# Designing an antibody Fv against the sulfur carrier protein ThiS

A surface that mixes charged and nonpolar groups poses a double problem: a binder must cover the nonpolar parts while leaving each charge either a partner or access to water. The site considered here, on the sulfur carrier protein ThiS from Spirosomataceae, was of this kind. Its helices presented arginine, lysine and glutamate alongside proline, leucine and tryptophan, with loops completing the surface. All structures and binding outcomes described here were predicted by computation, and none was measured in an assay.

Target sequence: MTIFVNNQPVELTGKLTIPQLLRDQQVAHLKGLAIAINDFVITKSDWEQVVFQENDQVTIIRASQGG

Starting Fv: VH: QVQLQQPGAELVKPGASVKLSCKASGYIYDDDLIHWVKQRPGHGLEWIGEILLSDGTANYNEKIQKKATLTADKSSSTAFMQLSSLTSEDSAVYYCARSRPGYAIKVWGAGTTVTVSS VL: DILLTQSPAILSVSPGERVSFSCRASQSVLLFVHWYQQRTNGSPRLLIKYEDVLMSGIPSRFSGSGSGTDFTLSINSVESEDIANYYCQQDFTTPFTFGSGTKLEIK

Predicted starting complex, target first:
């Protein structure tokens, strides 16, 4: 299965979760980290519920956090 | 709704073996992992290893002398840890805990207190 | 192995005070630090996952912060039911490791 992380293709070889993607991509220390899939922001509390689909457009971004 | 059931206590003699059980109940995923964690007074928490409940694939903490053998019975949703050649240093509370791969460990059993007495 | 150093070993505070627990990793664990509470004779209870995500059912007086190597658990107004040991844990890479713990006491 292929997804796109910040416009770069990533090949997945099994069920992958957002936490495991972050480990595999060696995402650096990012305060205010946000993840969007197909332009919809996924809150950190919901990361474990995400199931990637073919050609998902994943954006790893820094975001201001209110509250 | 997931619960992990462990027996409360085991009393064993030095040099013997003991097999600890951890029965999972509630909704169980095919990729569920059961972790085992040792806690001795004054020594904190130590991760022993993990086992995939569906097929018994186990990974161990390779930095610790291997004392444990992990097994699983999918039909009863039960994980087991056998501890061999017991010494007083094996006296501890042993927790099982549940996670999915890559997820934070959330669900813990009540722990089994193993006492090795001469 | 990634060593997690918790300090101090014991925190002794008055009810209603703000308290902070420190956890330092020997190398970066990104955001893969989780915090557990363990009351006397109890099992570990997950309070915070992924450095700052508060678990459902945990009081809002608990919060987490930090990243990389330096992590903090805070209680903004300590209550008597918070008497426990607190452990940080990393699952960035195996073997998973726990900090040595900080005991919270109420004066």
């Amino acid at each position: 299965m292929t997804i796109f992380v910040n416009n770069q293709p990533v090949e997945l070889t099994g069920k992958l979760t957002i936490p495991q993607l972050l480990r595999d991509q060696q995402v650096a220390h990012l305060k205010g980290l946000a993840i969007a899939i197909n332009d919809f922001v996924i809150t950190k509390s919901d990361w474990e519920q995400v199931v990637f689909q073919e050609n998902d457009q994943v954006t790893i971004i820094r975001a201001s956090q209110g509250g | 709704q997931v619960q992990l059931q462990q027996p409360g206590a085991e009393l064993v003699k030095p040099g013997a073996s003991v097999k600890l059980s951890c029965k999972a109940s509630g909704y169980i995923y095919d990729d569920d992992l059961i972790h085992w964690v040792k806690q001795r007074p004054g020594h904190g928490l130590e991760w022993i290893g993990e086992i995939l409940l569906s097929d018994g694939t186990a990974n161990y903490n390779e930095k610790i002398q291997k004392k444990a053998t992990l097994t699983a019975d999918k039909s009863s949703s039960t994980a087991f840890m056998q501890l061999s050649s017991l010494t007083s240093e094996d006296s501890a509370v042993y927790y099982c805990a549940r996670s999915r791969p890559g997820y934070a460990i959330k669900v813990w059993g009540a722990g089994t207190t193993v006492t090795v007495s001469s | 192995d990634i060593l997690l150093t918790q300090s101090p070993a014991i925190l002794s505070v008055s009810p209603g005070e703000r308290v902070s627990f420190s956890c330092r990793a020997s190398q970066s664990v990104l955001l893969f630090v989780h915090w557990y509470q363990q009351r006397t004779n109890g099992s570990p209870r997950l309070l915070i996952k992924y450095e700052d995500v508060l678990m459902s059912g945990i009081p809002s007086r608990f919060s987490g912060s930090g990243s990389g190597t330096d992590f903090t658990l805070s209680i903004n107004s300590v209550e008597s039911e918070d008497i426990a040991n607190y452990y940080c844990q990393q699952d960035f890479t195996t073997p998973f490791t726990f900090g040595s713990g900080t005991k919270l006491e109420i004066k």

Residues are numbered sequentially along each chain, without an antibody numbering scheme. Binder residues carry the prefix VH or VL, for the heavy or light variable domain, and unprefixed residues belong to ThiS. Each design was made from, and compared with, the best design up to that point, called the reference.

Design 1. VH Gly102→Leu, in CDR-H3, gave much worse predicted binding than the starting Fv. The glycine had used its backbone to hydrogen-bond with Arg23, whereas the leucine variant could not be placed reliably on the target. Glycine takes little room and allows unusual backbone angles, and the loop may have needed either property. The starting Fv remained the reference.

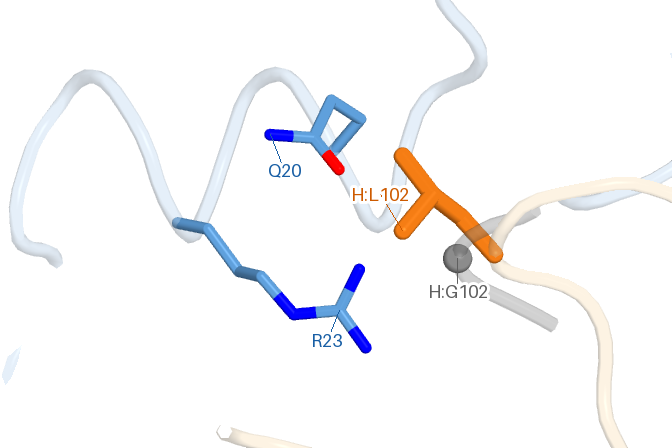
VH Gly102→Leu beside target Gln20 and Arg23, with the old residue in gray, the new side chain in orange and the target residues in blue. Here and below, any dashes link polar atoms that lie close in one sampled model; the text follows the consensus of the predictions, so the two can differ.

Design 2. The predicted effect of VH Ala104→Thr, in CDR-H3, on binding was positive. Alanine had only grazed Glu48, but threonine hydrogen-bonded to it through both backbone and side chain. Elsewhere, VL Leu30 gained contact with Gln26. A hydroxyl group is a good partner for a glutamate, and supplying one in place of a bare methyl group probably accounted for the gain. The edit was carried forward.

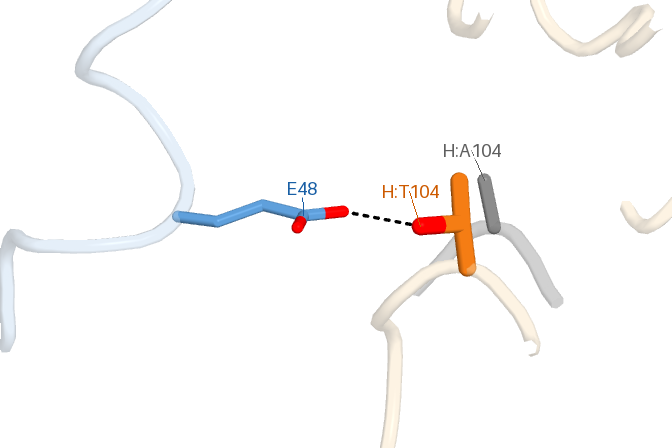
VH Ala104→Thr with target Glu48.

Design 3. After VH Pro101→Met, VL Phe32→Ser and VL Tyr50→Arg, the binder was expected to hold ThiS far more loosely than the reference did. The proline had made only glancing contact with Thr17, but the phenylalanine had covered Pro19, Leu22 and Arg23. The tyrosine had lain against Pro19, Lys44 and Glu48, hydrogen-bonding to the last two. No dependable bound structure emerged for the variant. Removing two aromatic rings was a plausible cause, although no single edit could be blamed, and all three were discarded.

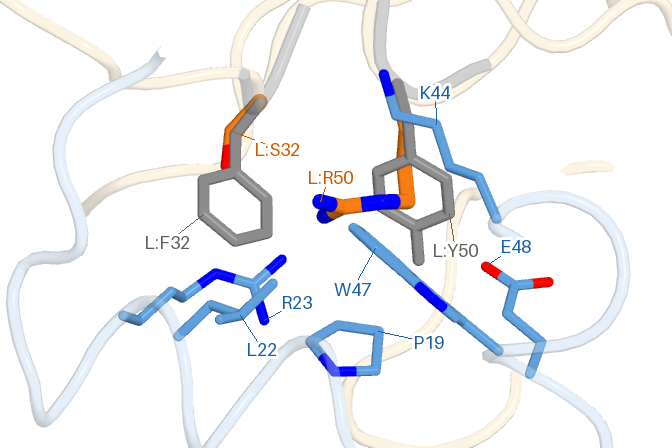
VL Tyr50→Arg and VL Phe32→Ser, laid onto the earlier design's pose, with target Pro19, Leu22, Arg23, Lys44, Trp47 and Glu48.

Design 4. The result of combining VH Thr104→Ser, VL Phe32→Leu and VL Asp91→Val was much poorer predicted binding. In the reference, the threonine had bonded to Glu48, the phenylalanine had spanned Pro19, Leu22 and Arg23, and the aspartate in CDR-L3 had held Arg23 by a salt bridge and a backbone hydrogen bond. The variant's position was too uncertain for new contacts to be assigned. Valine cannot balance an arginine's charge, but that cost could not be separated from the other changes. None was kept.

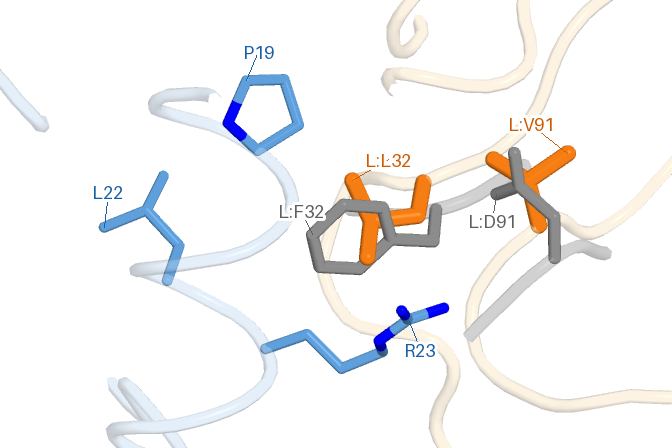
VL Phe32→Leu and VL Asp91→Val with target Pro19, Leu22 and Arg23.

Design 5. When VL Leu30→Met was put into CDR-L1, computed affinity held about steady. Leucine had rested against Gln26, Val27 and Ala28 in a target loop. Methionine kept the first two contacts and exchanged Ala28 for Leu22. One nonpolar side chain apparently served as well as the other, and the reference was unchanged.

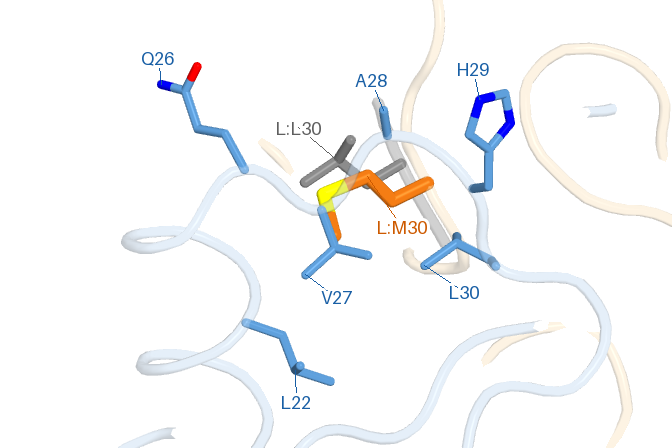
VL Leu30→Met with target Leu22 and the target segment from Gln26 to Leu30.

Design 6. VH Tyr103→Leu, in CDR-H3, gave better predicted binding. Tyrosine had contacted Thr17 and Glu48 and hydrogen-bonded to the Glu48 backbone. Leucine gave up that bond, kept both contacts and reached Pro19 as well, while VH Lys106 gained a salt bridge to Glu48. A hydrogen bond to the target often merely replaces one to water, so covering the nonpolar proline ring may have been worth more. This design, carrying VH Leu103 and VH Thr104, became the reference.

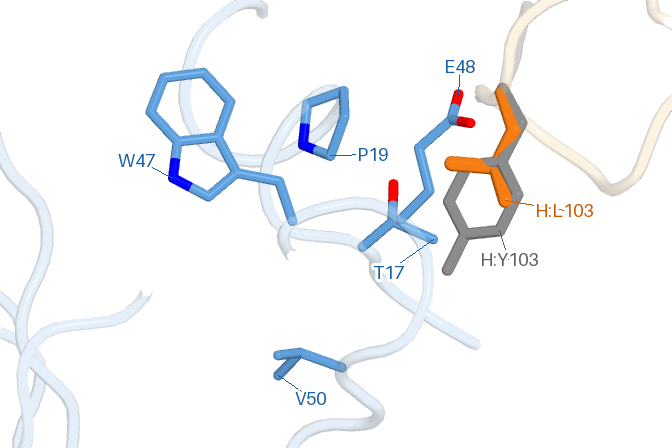
VH Tyr103→Leu with target Thr17, Pro19, Trp47, Glu48 and Val50.

Design 7. After VL Leu30→Met, VL Leu31→Phe and VL Lys49→Arg, the modelled binder held its target about as tightly as the reference did. Methionine kept Val27 and traded Gln26 for the target's own Leu30. Phenylalanine retained the leucine's contact with Trp47 and added Leu22 and Leu33. Arginine, at a framework position, preserved the salt bridge to Glu48, lay against that residue and hydrogen-bonded to the Ser45 backbone. However, VL Glu51 lost its contact with His29 and its salt bridge to Lys44. The gains and losses may have cancelled, and the combination was not adopted.

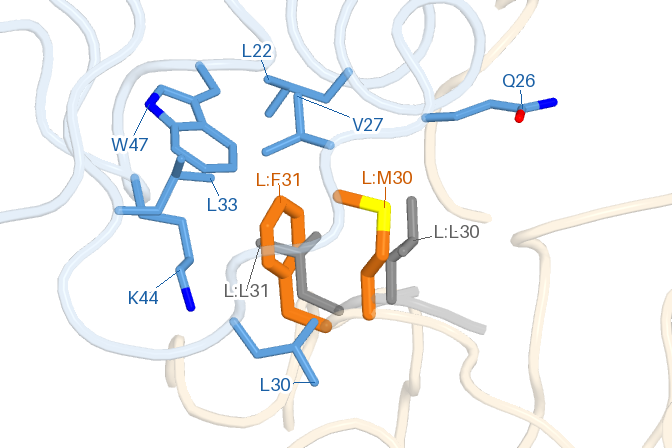
VL Leu31→Phe and VL Leu30→Met with target Leu22, Gln26, Val27, Leu30, Leu33, Lys44 and Trp47.

Design 8. The result of VL Phe32→Leu on its own was poorer predicted binding. The aromatic ring in CDR-L1 had reached Pro19, Leu22 and Arg23, whereas leucine reached only Arg23. VL Leu31 gained contact with Lys44, and VL Tyr50 with Trp47, but VL Leu30 parted from Gln26 and VL Glu51 from His29. Nonpolar character alone seemed insufficient here, probably because leucine lacked the breadth to cover this face of the helix. Phenylalanine was retained.

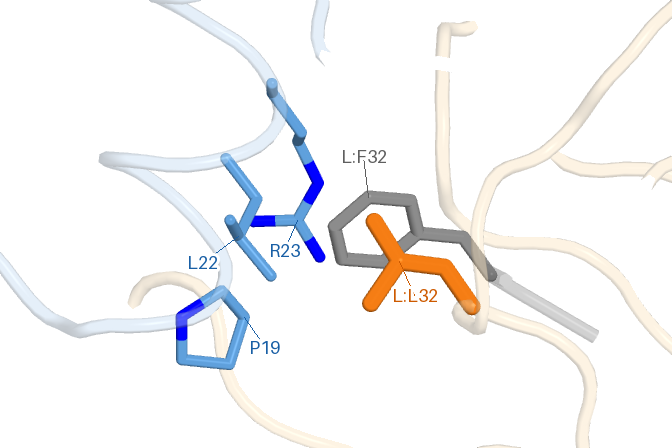
VL Phe32→Leu with target Pro19, Leu22 and Arg23.

Design 9. When VH Thr104→Ala restored the starting residue, computed affinity fell. Both the backbone and side-chain hydrogen bonds to Glu48 disappeared, leaving only marginal contact. The salt bridge from VH Lys106 to Glu48 was lost too, as was the hold of VL Glu51 on His29. The reversal mirrored design 2 and strengthened the inference that the threonine hydroxyl helped seat CDR-H3 against Glu48. Threonine stayed.

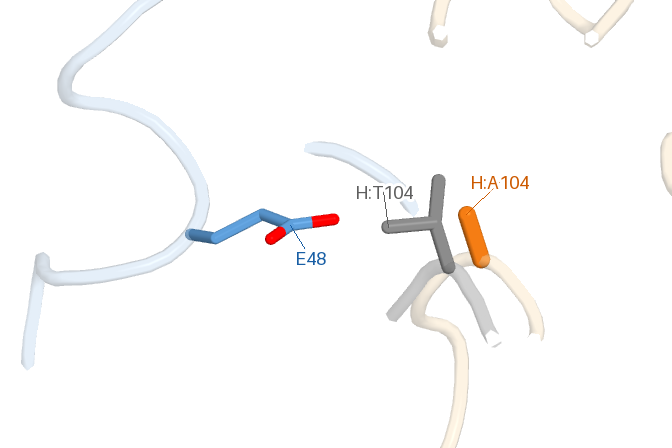
VH Thr104→Ala with target Glu48.

Design 10. VL Asp52→Glu, in CDR-L2, left predicted binding essentially unchanged. Both acids formed a salt bridge with Lys44. The longer glutamate also leaned against the lysine, while neighbouring VL Glu51 lost its hydrogen bond and contact with His29. With the charge pair preserved, the extra methylene group appeared to offer no net advantage, and the reference kept aspartate.

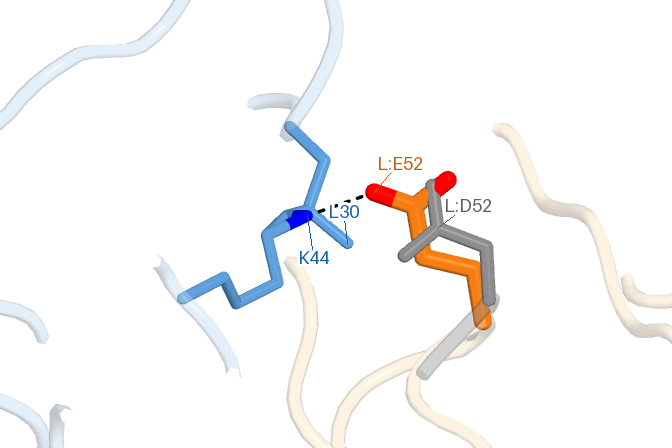
VL Asp52→Glu with target Leu30 and Lys44.

Design 11. After VL Phe32→His, the binder was predicted to grip ThiS far more loosely than the reference did. Histidine still met Pro19 and Arg23 and added a hydrogen bond to the Pro19 backbone, but it no longer reached Leu22. The disturbance extended to the heavy chain: VH Gly102 lost its bond to Arg23, VH Leu103 its contact with Pro19, and VH Lys106 its salt bridge to Glu48. A smaller, polar ring probably suited this patch poorly and unsettled the fit of CDR-H3. The edit was dropped.

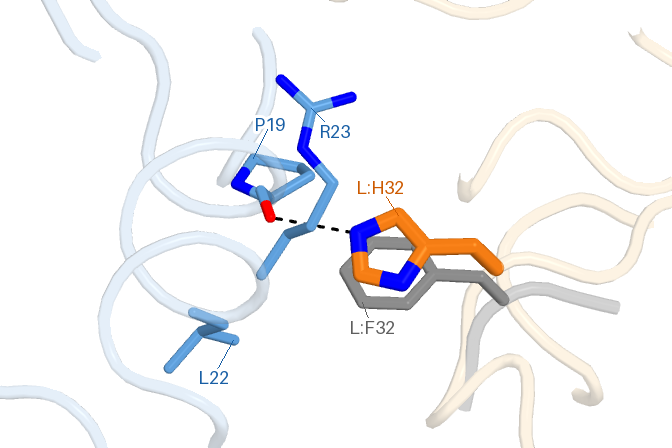
VL Phe32→His with target Pro19, Leu22 and Arg23.

Design 12. The outcome of VL Phe32→Pro was poorer modelled binding. Proline gave up Pro19, Leu22 and Arg23 and touched the target's Leu30 instead. VL Leu31 left Trp47 for Pro19 and Leu22, and VL Ser28 gained a hydrogen bond to the Ala28 backbone. The VH Lys106 salt bridge and the bond from VL Glu51 to His29 were lost. The rearranged CDR-L1 seemed to compensate only partly for the missing phenyl ring, and the reference stood.

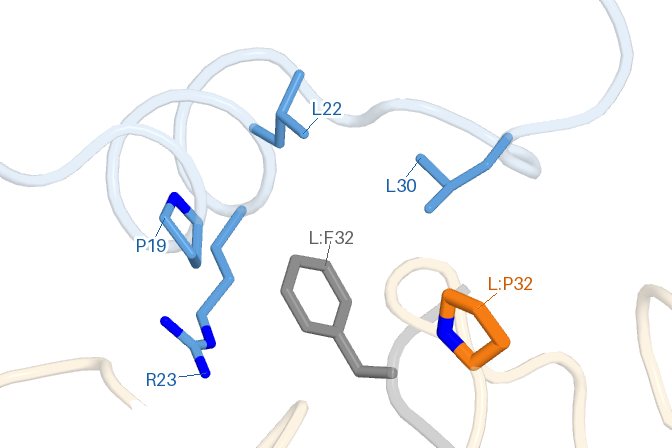
VL Phe32→Pro with target Pro19, Leu22, Arg23 and Leu30.

Design 13. When VH Asp31→Gly, VL Lys49→Arg and VL Val53→Asp were introduced together, predicted affinity rose. In CDR-H1, aspartate had just brushed Lys15, and glycine made no lasting contact. As in design 7, arginine kept the salt bridge to Glu48 while adding close contact with it and a hydrogen bond to the Ser45 backbone. The new aspartate in CDR-L2 sat against Lys44 and Ser45, as valine had. Elsewhere, VH Pro101 gained contact with Lys15, and VL Glu51 lost its salt bridge to Lys44. Arginine's broader hydrogen-bonding group may have helped, as may extra negative charge near Lys44, but no edit was tested alone. All three were carried into the new reference.

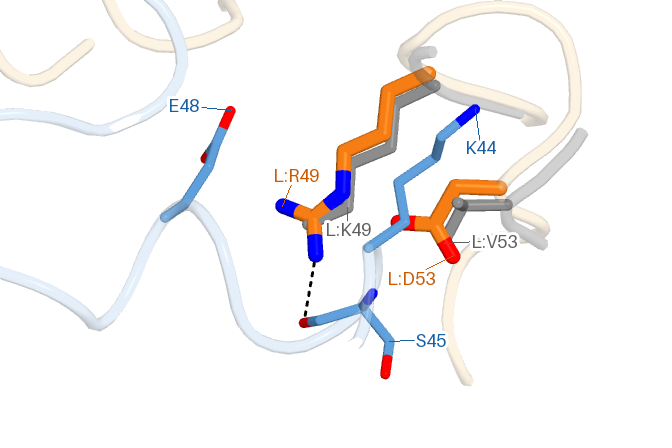
VL Lys49→Arg and VL Val53→Asp with target Lys44, Ser45 and Glu48.

Design 14. VL Leu31→Phe gave much worse predicted binding. Leucine had rested on Trp47, whereas phenylalanine lay against the target's Pro19, Leu22 and Leu30, and the Fv shifted on the target. VL Leu30 met Arg23, and VL Arg49 and VL Glu51 found new hydrogen bonds to the target backbone. In exchange, VH Pro101 lost Lys15, and VH Gly102 and VH Thr104 lost their backbone bonds to Arg23 and Glu48, respectively. The larger ring may have levered CDR-H3 out of place. Because design 7 had accommodated the same edit, its cost probably depended on the surrounding residues. Leucine was kept.

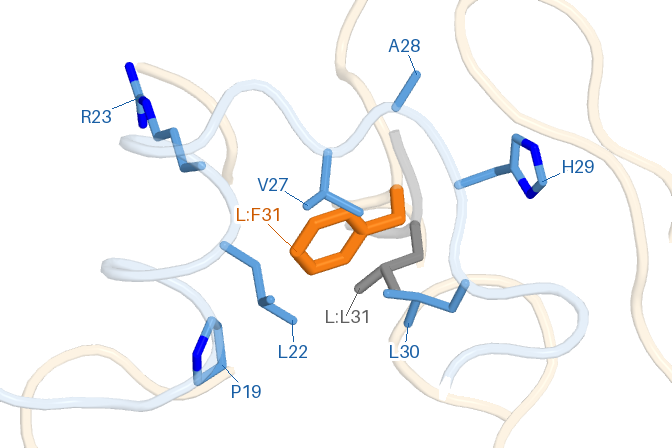
VL Leu31→Phe with target Pro19, Leu22, Arg23 and the target segment from Val27 to Leu30.

Design 15. The computed effect of VH Leu103→Lys on binding was strongly negative. Lysine kept Thr17 and Glu48 and hydrogen-bonded to the Glu48 backbone, but lost Pro19. VH Pro101 also parted from Lys15, and VL Arg49 lay less closely against Glu48. The lysine's contacts resembled those of the original tyrosine, again suggesting that covering Pro19 mattered more than that hydrogen bond. Partly burying a charge may have added a further penalty. The edit was not kept.

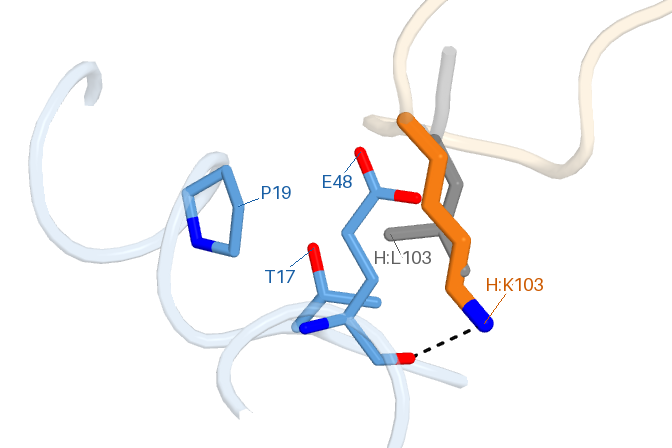
VH Leu103→Lys with target Thr17, Pro19 and Glu48.

The best design overall was design 13, which differed from the start by VH Asp31→Gly, VH Tyr103→Leu, VH Ala104→Thr, VL Lys49→Arg and VL Val53→Asp. Its predicted binding was far better than that of the starting Fv, although its interface was modelled with only moderate confidence.

Final Fv: VH: QVQLQQPGAELVKPGASVKLSCKASGYIYDGDLIHWVKQRPGHGLEWIGEILLSDGTANYNEKIQKKATLTADKSSSTAFMQLSSLTSEDSAVYYCARSRPGLTIKVWGAGTTVTVSS VL: DILLTQSPAILSVSPGERVSFSCRASQSVLLFVHWYQQRTNGSPRLLIRYEDDLMSGIPSRFSGSGSGTDFTLSINSVESEDIANYYCQQDFTTPFTFGSGTKLEIK

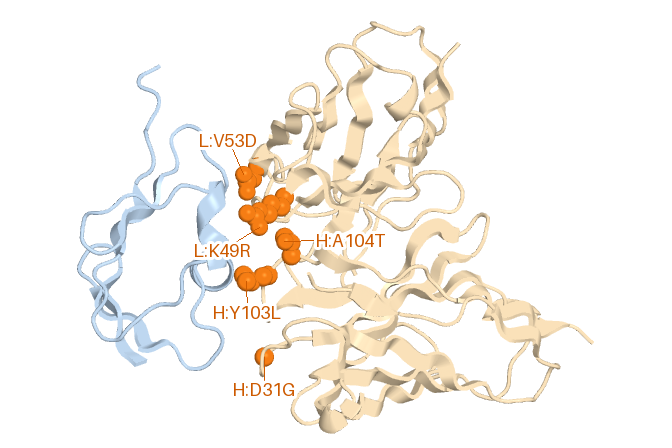
The whole final complex, with ThiS in pale blue, the Fv in pale orange and the side chains that differ from the start as orange spheres.

Taken together, the predictions favored a binder that covered the nonpolar groups of ThiS with closely fitted side chains. Phenylalanine at VL 32 spanned Pro19, Leu22 and Arg23, leucine at VH 103 also covered Pro19, and leucine at VL 31 met Trp47. The favored design gave the neighbouring charges partners as well. Glu48 received hydrogen bonds from VH Thr104 and VL Tyr50 and a salt bridge from a basic residue at VL 49. Arg23 was held by VL Asp91, VL Phe92 and the backbone of VH Gly102, while Lys44 paired with an acid at VL 52. The roles of VL Tyr50, VL Asp91 and VL Phe92 rested mainly on modelled contacts, since none was edited alone.

The predictions tolerated leucine or methionine at VL 30 and either acid at VL 52. They disfavored every tested replacement of VL Phe32, as well as leucine at VH 102, lysine at VH 103, alanine at VH 104 and, in the final setting, phenylalanine at VL 31. At this site they favored keeping Pro19 and Leu22 covered and CDR-H3 seated against Arg23 and Glu48, even where an edit offered a new hydrogen bond in exchange.